A surface that mixes clustered carboxylates with hydrocarbon poses a problem of recognition: charges must find partners or stay in water, while nonpolar groups need a close-fitting cover. The target here, a TscA family type II toxin-antitoxin system antitoxin from Mammaliicoccus, presents such a surface, with glutamate-rich helices beside a set of strands. The binder is an antibody Fv. All structures are predictions, and every effect on binding is assessed from these computed complexes rather than measured.

Target sequence: MNGEERVILTEVVEILEAVVEDKRETYTLVTEFNGDKTFLKVDREKQLESSIEWAINHIEGNIDLGIKK

Starting Fv: VH: QVQLVQSGAEVKKPGSSVKVSCKASGGTRGSLVLGWVRQAPGQGLEWVGSVRPLLGETNYARKFQGRVTITADKSSNIAYMELTSLRFEDTAVYYCARGPFVLNISSPSIYYVDMYVWGQGTTVTVSS VL: QSALTQPPSASGSPGQSVTISCTGTYNDIGKLYFVSWYQQHAGKVPKLMIFEDDSRASGVPDRFSGSKSGNTASLTVSGLQAEDEADYYCSSALGDETVTVFGGGTKLTVL

Co-folded model of the target and the binder:
Amino acid sequence: MNGEERVILTEVVEILEAVVEDKRETYTLVTEFNGDKTFLKVDREKQLESSIEWAINHIEGNIDLGIKK
Amino acid sequence: QVQLVQSGAEVKKPGSSVKVSCKASGGTRGSLVLGWVRQAPGQGLEWVGSVRPLLGETNYARKFQGRVTITADKSSNIAYMELTSLRFEDTAVYYCARGPFVLNISSPSIYYVDMYVWGQGTTVTVSS
Amino acid sequence: QSALTQPPSASGSPGQSVTISCTGTYNDIGKLYFVSWYQQHAGKVPKLMIFEDDSRASGVPDRFSGSKSGNTASLTVSGLQAEDEADYYCSSALGDETVTVFGGGTKLTVL
Repeated sequence: MNGEERVILTEVVEILEAVVEDKRETYTLVTEFNGDKTFLKVDREKQLESSIEWAINHIEGNIDLGIKK
Repeated sequence: QVQLVQSGAEVKKPGSSVKVSCKASGGTRGSLVLGWVRQAPGQGLEWVGSVRPLLGETNYARKFQGRVTITADKSSNIAYMELTSLRFEDTAVYYCARGPFVLNISSPSIYYVDMYVWGQGTTVTVSS
Repeated sequence: QSALTQPPSASGSPGQSVTISCTGTYNDIGKLYFVSWYQQHAGKVPKLMIFEDDSRASGVPDRFSGSKSGNTASLTVSGLQAEDEADYYCSSALGDETVTVFGGGTKLTVL
């Protein structure tokens, strides 16, 4: 595993550990299109789902797993 | 139930250094950004800097660049702030703080924007 | 000199509303980012009240509200109570960076 892949996986761990620790009823998610940010208020279920989806995309987008899309 | 417990008060001479510790406990995994904030007697809050404990990435206020070093040991859940070349105006209470994050789902980035849990503070007195 | 300007003091009577402003002082700052508000009672550690511009922290009553327009953020405390007497600090990320700045603080007195 090279240094860039190690950083990617460490960032995934950082986010997943943060969402496990930060237990709230309401969260803000940021979405961005052409530099324009939108702030969404979501519950914990959506925050967990979004964090997991982000982690999957972060790994797949930066690490070649050899998985057909 | 995250708790931040800081090291005890320090009395230092001008030109010396101080290293303040901050230990996280109470069910924390220790991955959230840890910030350092100071407050001189009768004065307001002043941001010193921060560290991402897993990556070791730091950000310092321009005023402290070159004099401050912030580190974290993920395995022990202890972070440190070291301030060198101490001056009388560095006399302050130094706080560590940790808080929630904001996730940007459209970009591989996170924002660390607030400080929900605060340590009890460490008084640093610089006197001759 | 703080990059964020707050009035040094504010006051109101019980039951009234008070608004504390927080304004960016750099010429090229168009917006404040991720504004937070902290309450500090005398001799106590700061407590997060409002974060991400207008979100209340856990356990903060809804009489505390935040808003932001351009380079000015506001904390409004409605239905003032004696326990609201404290120092209040705003903070913002500087230019969408990971660097944070605090305002100079506002002493709120409840008359």

Numbering is sequential along each chain. Binder residues are marked HC (heavy chain) or LC (light chain), and unmarked residues belong to the target. Each candidate is compared with the parent sequence, the best design up to that point.

In terms of binding the target, HC Ser107Thr presumably makes the binder superior to the parent sequence. The serine, in CDR-H3, only grazes Glu32, whereas threonine packs against it, plausibly because the added methyl group extends its reach without sacrificing the hydroxyl. The mutation is retained.

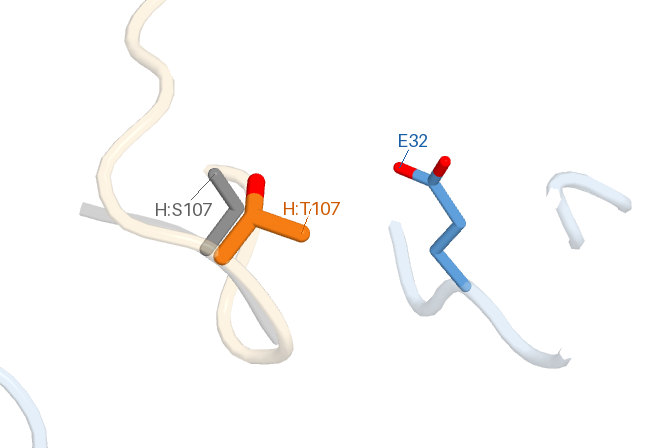
HC Ser107Thr beside Glu32, with the old side chain gray, the new one orange and target residues blue. These views use one predicted model apiece and draw its polar contacts as dashes; only those that persist from model to model count as bonds in the text.

Against the target, HC Pro108Leu makes for a better predicted binder. Proline scarcely meets the helical Trp54, but leucine lies against both Trp54 and Asn57, and its backbone hydrogen-bonds to Trp54. A longer nonpolar side chain and a less constrained backbone may both help. This mutation also joins the parent sequence.

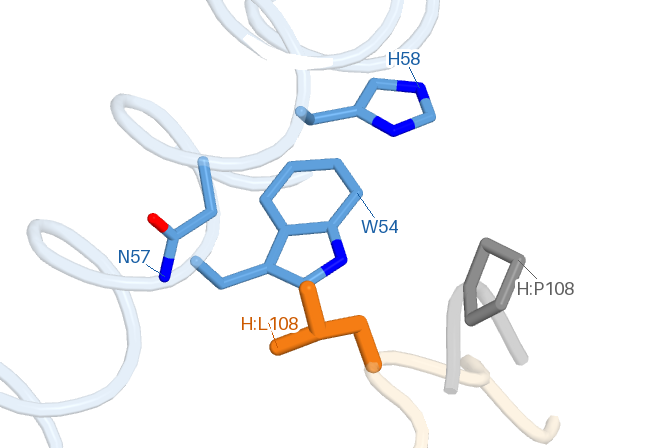
HC Pro108Leu with Trp54, Asn57 and His58.

The computed result for HC Leu55Glu/Phe101Thr is much weaker binding. In CDR-H2, a leucine resting on Val7, Thr10 and Glu11 becomes a carboxylate close to Glu11 and Glu14, and the salt bridges from HC Arg52 to those glutamates disappear. In CDR-H3, threonine largely gives up the phenylalanine's packing on Ile15, Ala18 and Val19. Repulsion and lost packing are both plausible causes, and the candidate is discarded.

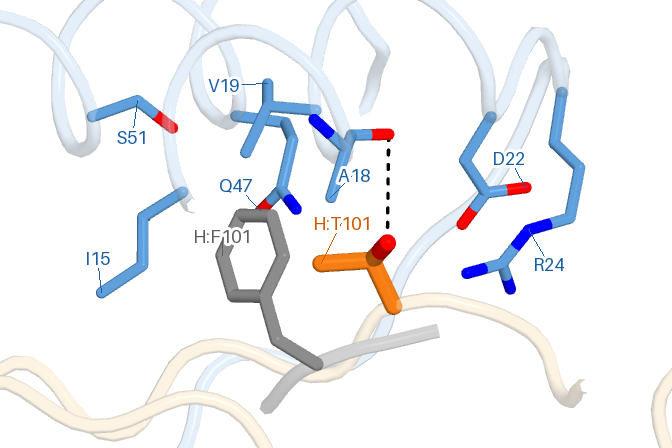
HC Phe101Thr with Ile15, Ala18, Val19 and nearby target residues.

HC Arg52Val/Leu103Arg presumably leaves the binder far inferior to the parent sequence. No reliable pose emerges, so only the original contacts can be described. HC Arg52 pairs with Glu11 and Glu14, which valine cannot do. HC Leu103 sits against Leu29, Ser50 and Trp54, a likely awkward place for a charge, and makes a backbone hydrogen bond with Val30. Either mutation could be responsible, and neither is kept.

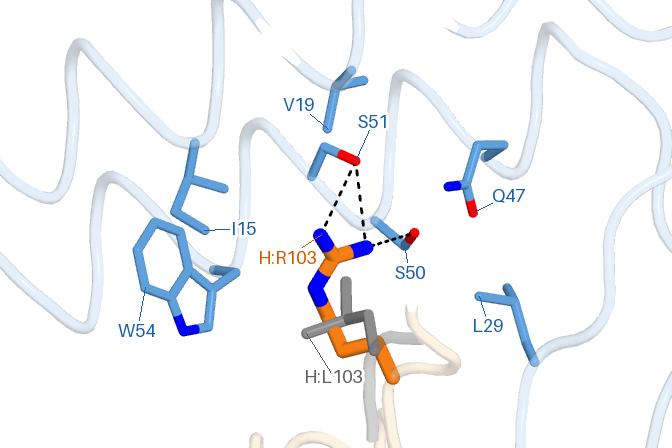
HC Leu103Arg with target residues including Leu29, Ser50 and Trp54.

HC Ser31Ala makes for an essentially unchanged binder in the model. This CDR-H1 serine touches Glu14 and hydrogen-bonds to Glu17, while alanine holds no persistent contact. The bond seems to be worth little, perhaps because water can replace it. The parent sequence stands.

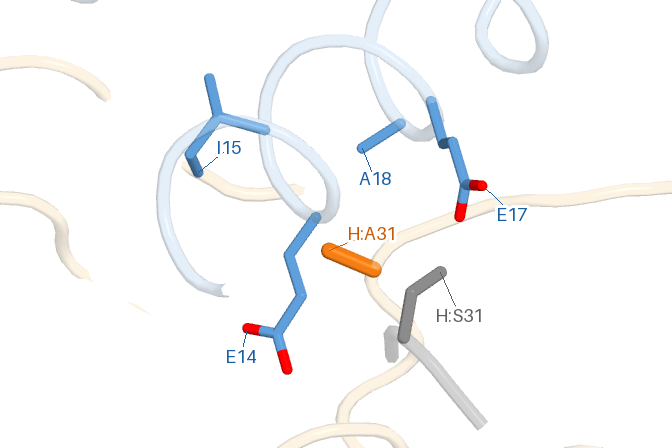
HC Ser31Ala with Glu14, Ile15, Glu17 and Ala18.

For HC Gly27Tyr, computed binding is about the same. Glycine and tyrosine alike merely brush Glu21, so the ring adds bulk to CDR-H1 without finding a partner. It is not adopted.

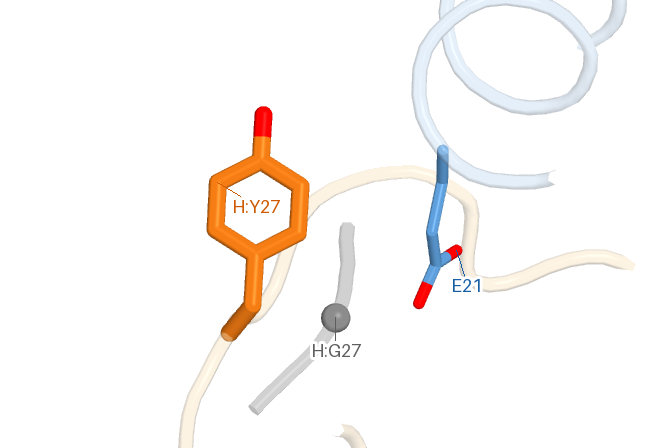
HC Gly27Tyr near Glu21.

HC Phe101Leu presumably puts the binder on par with the parent sequence. Leucine keeps the packing on Ile15 and Ala18 but lets go of Val19, suggesting that this patch needs no aromatic ring. Phenylalanine remains in the parent sequence.

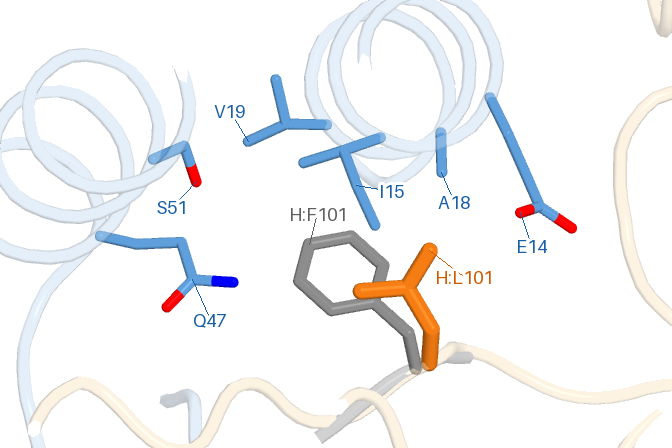
HC Phe101Leu with target residues including Ile15, Ala18 and Val19.

Against the target, HC Ser31Ala/Tyr112Trp yields a comparable predicted binder. Alanine here touches Glu14 and Glu17 without the serine's hydrogen bond. In CDR-H3, tryptophan exchanges the tyrosine's hydrogen bond to Glu14 for packing on Glu14 and Ile15. Since the alanine alone is neutral, this looks like an even trade, and the pair is set aside.

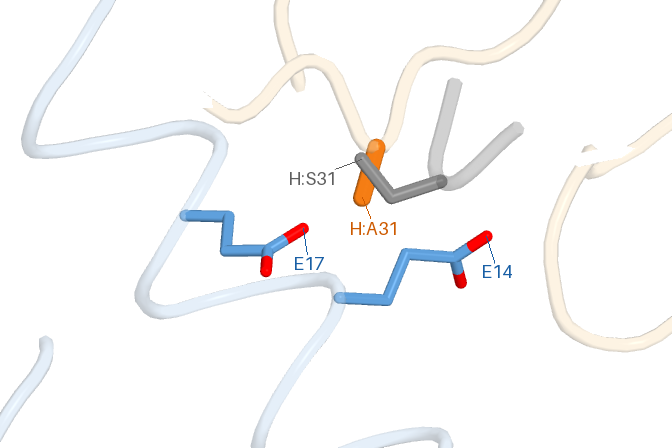
HC Ser31Ala with Glu14 and Glu17.

Computation gives HC Leu55Phe virtually unaltered binding. The ring keeps the leucine's contacts with Val7 and Glu11 but not Thr10, while HC Leu54 picks up Glu11. Either hydrophobic residue apparently serves, and leucine stays.

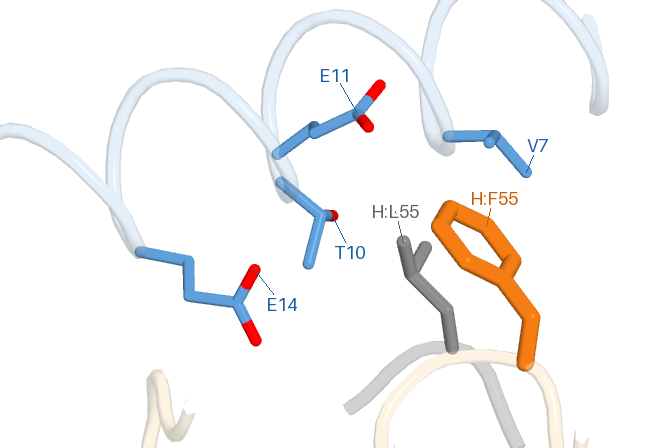
HC Leu55Phe with Val7, Thr10, Glu11 and Glu14.

As a ligand for the target, the HC Thr28Ile/Phe101Pro candidate is presumably superior to the parent sequence. In CDR-H1, isoleucine replaces the threonine's hydrogen bond to Glu21 with packing on Val20 and Glu21. Proline still covers Ile15 and Ala18, though not Val19, and its neighbor HC Pro100 now meets Asp22. Added nonpolar contact and a stiffer CDR-H3 could each contribute. Both mutations are carried forward.

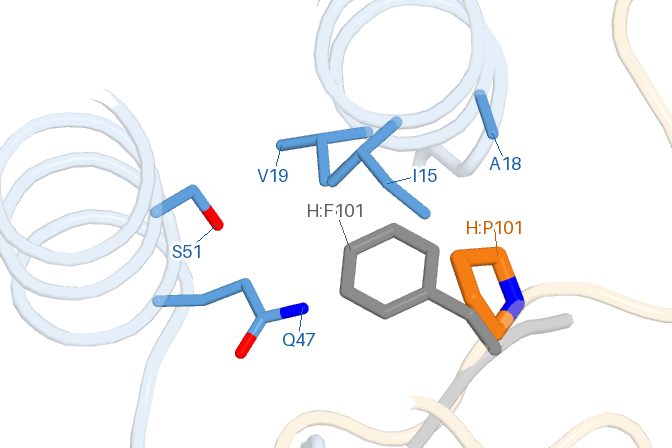
HC Phe101Pro with target residues including Ile15, Ala18 and Val19.

HC Tyr112Lys makes for a far worse predicted binder. Despite its complementary charge, lysine neither replaces the tyrosine's hydrogen bond to Glu14 nor settles elsewhere on the target, and HC Ile28, LC Glu52 and LC Asp53 lose contacts. Tryptophan was tolerated here without that bond, so the missing aromatic ring is the likelier explanation. Tyrosine is kept.

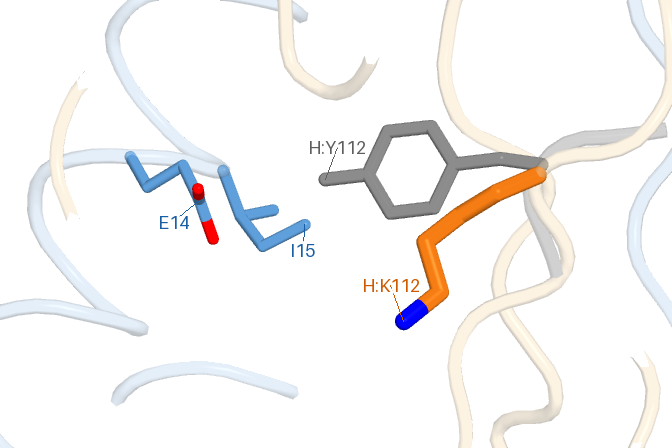
HC Tyr112Lys with Glu14 and Ile15.

Weaker binding is computed for HC Ser31Ala/LC Ser55Glu. Alanine loses the contact with Glu17. In CDR-L2, where serine only skims Thr28 and Lys41, glutamate packs on Thr26 and forms a salt bridge with Lys41. Elsewhere, HC Tyr111 releases Lys37, HC Tyr112 releases Glu14 and LC Glu52 releases Phe39, losses that may outweigh the new ion pair. The alanine's earlier neutrality casts suspicion on the glutamate, although the parent sequence has since changed. The candidate is dropped.

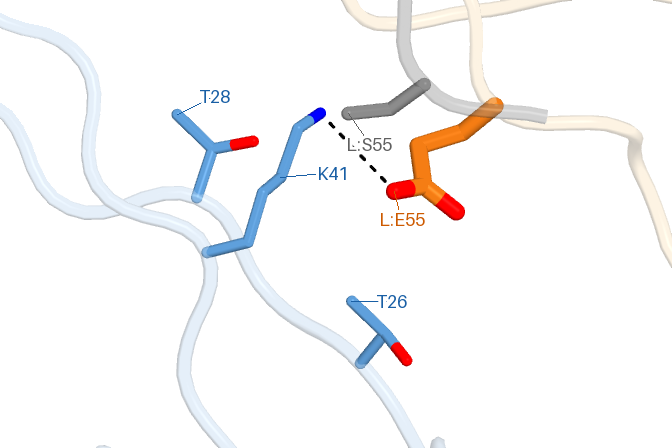
LC Ser55Glu with Thr26, Thr28 and Lys41.

HC Leu54Ala/Asp114Ala presumably renders the binder inferior to the parent sequence. The CDR-H2 leucine packs on Thr10 and Glu14, which alanine hardly reaches. HC position 114 has no lasting target contact in either form, but could influence the shape of CDR-H3. The HC Tyr112 hydrogen bond and LC contacts with Phe39 also lapse. The two effects cannot be separated, and neither mutation is retained.

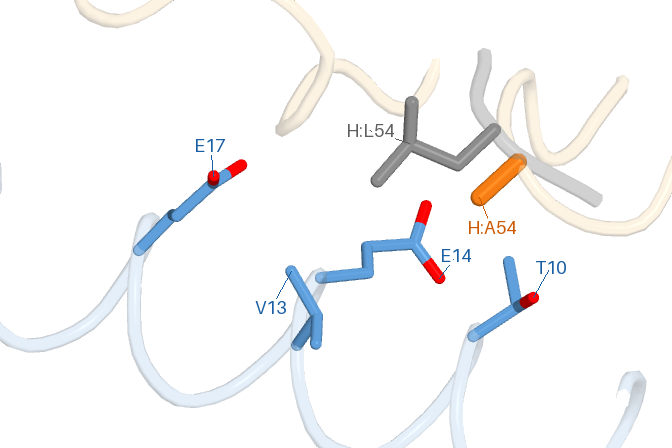
HC Leu54Ala with Thr10, Val13, Glu14 and Glu17.

HC Leu32Arg leaves the predicted binder much as it was. This CDR-H1 position swaps packing on Ala18 for a salt bridge with Glu21, and HC Arg29 pairs with Glu17, but LC Asp54 loses its salt bridge with Lys41. Gains and losses appear to cancel, so the parent sequence stands.

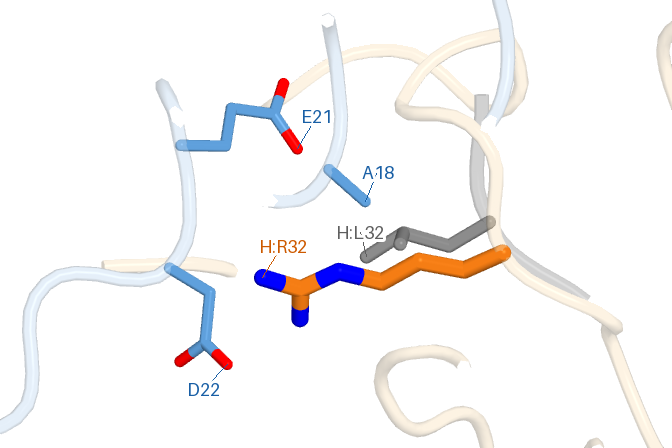
HC Leu32Arg with Ala18, Glu21 and Asp22.

For HC Pro101Leu, computed binding is weaker. Both residues pack on Ile15 and Ala18, but with leucine HC Pro100 loses Asp22 and HC Leu103 loses Ile15. Because leucine earlier matched phenylalanine, the comparison suggests that proline offers something neither does, probably a backbone shape that positions its neighbors. Proline stays.

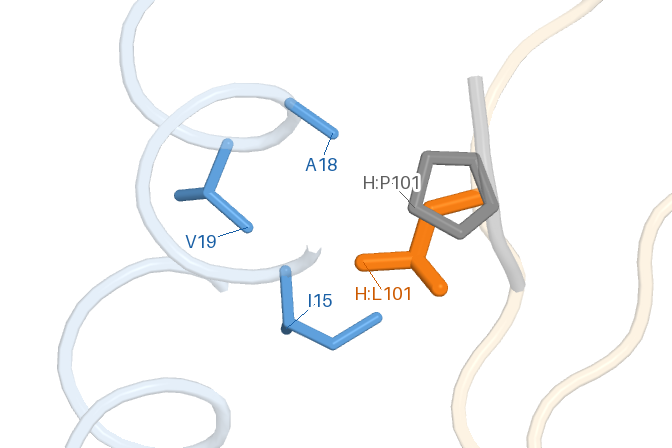
HC Pro101Leu with Ile15, Ala18 and Val19.

In binding the target, the HC Ser31Phe/LC Asp53Ala candidate is presumably level with the parent sequence. The serine's contact with Glu17 and the CDR-L2 aspartate's contact with Phe39 vanish, and neither replacement finds a stable partner. New packing by LC Tyr33 on Lys37 and Phe39, and by LC Phe51 on Tyr27, may compensate. The pair is not adopted.

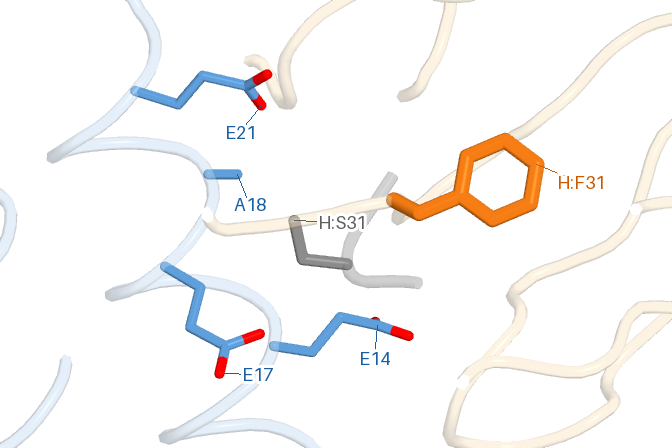
HC Ser31Phe with Glu14, Glu17, Ala18 and Glu21.

The best design overall carries HC Thr28Ile/Phe101Pro/Ser107Thr/Pro108Leu. Its interface is modelled with confidence, and it is predicted to bind far better than the starting Fv.

Final Fv: VH: QVQLVQSGAEVKKPGSSVKVSCKASGGIRGSLVLGWVRQAPGQGLEWVGSVRPLLGETNYARKFQGRVTITADKSSNIAYMELTSLRFEDTAVYYCARGPPVLNISTLSIYYVDMYVWGQGTTVTVSS VL: QSALTQPPSASGSPGQSVTISCTGTYNDIGKLYFVSWYQQHAGKVPKLMIFEDDSRASGVPDRFSGSKSGNTASLTVSGLQAEDEADYYCSSALGDETVTVFGGGTKLTVL

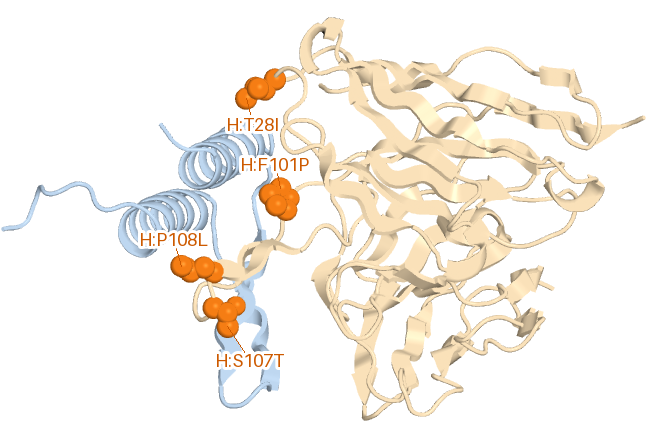
The final complex, with the target pale blue, the binder pale orange and side chains that differ from the start as orange spheres.

The predictions favor a binder whose CDR-H3 joins the target's strands to its helices. HC Leu103 and HC Ile105 pair with the backbone of Val30 and supply nonpolar packing, while HC Asn104 and HC Ser106 hydrogen-bond with Glu32. Around this core, the preferred residues are threonine at HC 107, leucine at HC 108 against Trp54, proline at HC 101 over Ile15 and Ala18, and an aromatic residue at HC 112 beside Glu14.

On the acidic helix, the favored arrangement pairs HC Arg52 with Glu11 and Glu14, and HC Arg98 with Glu21. Hydrophobic side chains cover the adjoining surface at HC 54, HC 55 and HC 28, although the last was tried only together with the proline. LC Asp54 and LC Glu97 meet Lys41 and Lys37, and HC 27 and HC 31 appear permissive.

Lysine at HC 112 is disfavored. So, on the evidence of paired mutations, are a carboxylate facing Glu11 and Glu14, loss of HC Arg52, a charge at HC 103 and the trimming of well-packed hydrophobic residues. No candidate that introduces a charged residue improves predicted binding, even when a salt bridge forms, whereas every predicted gain comes with added packing.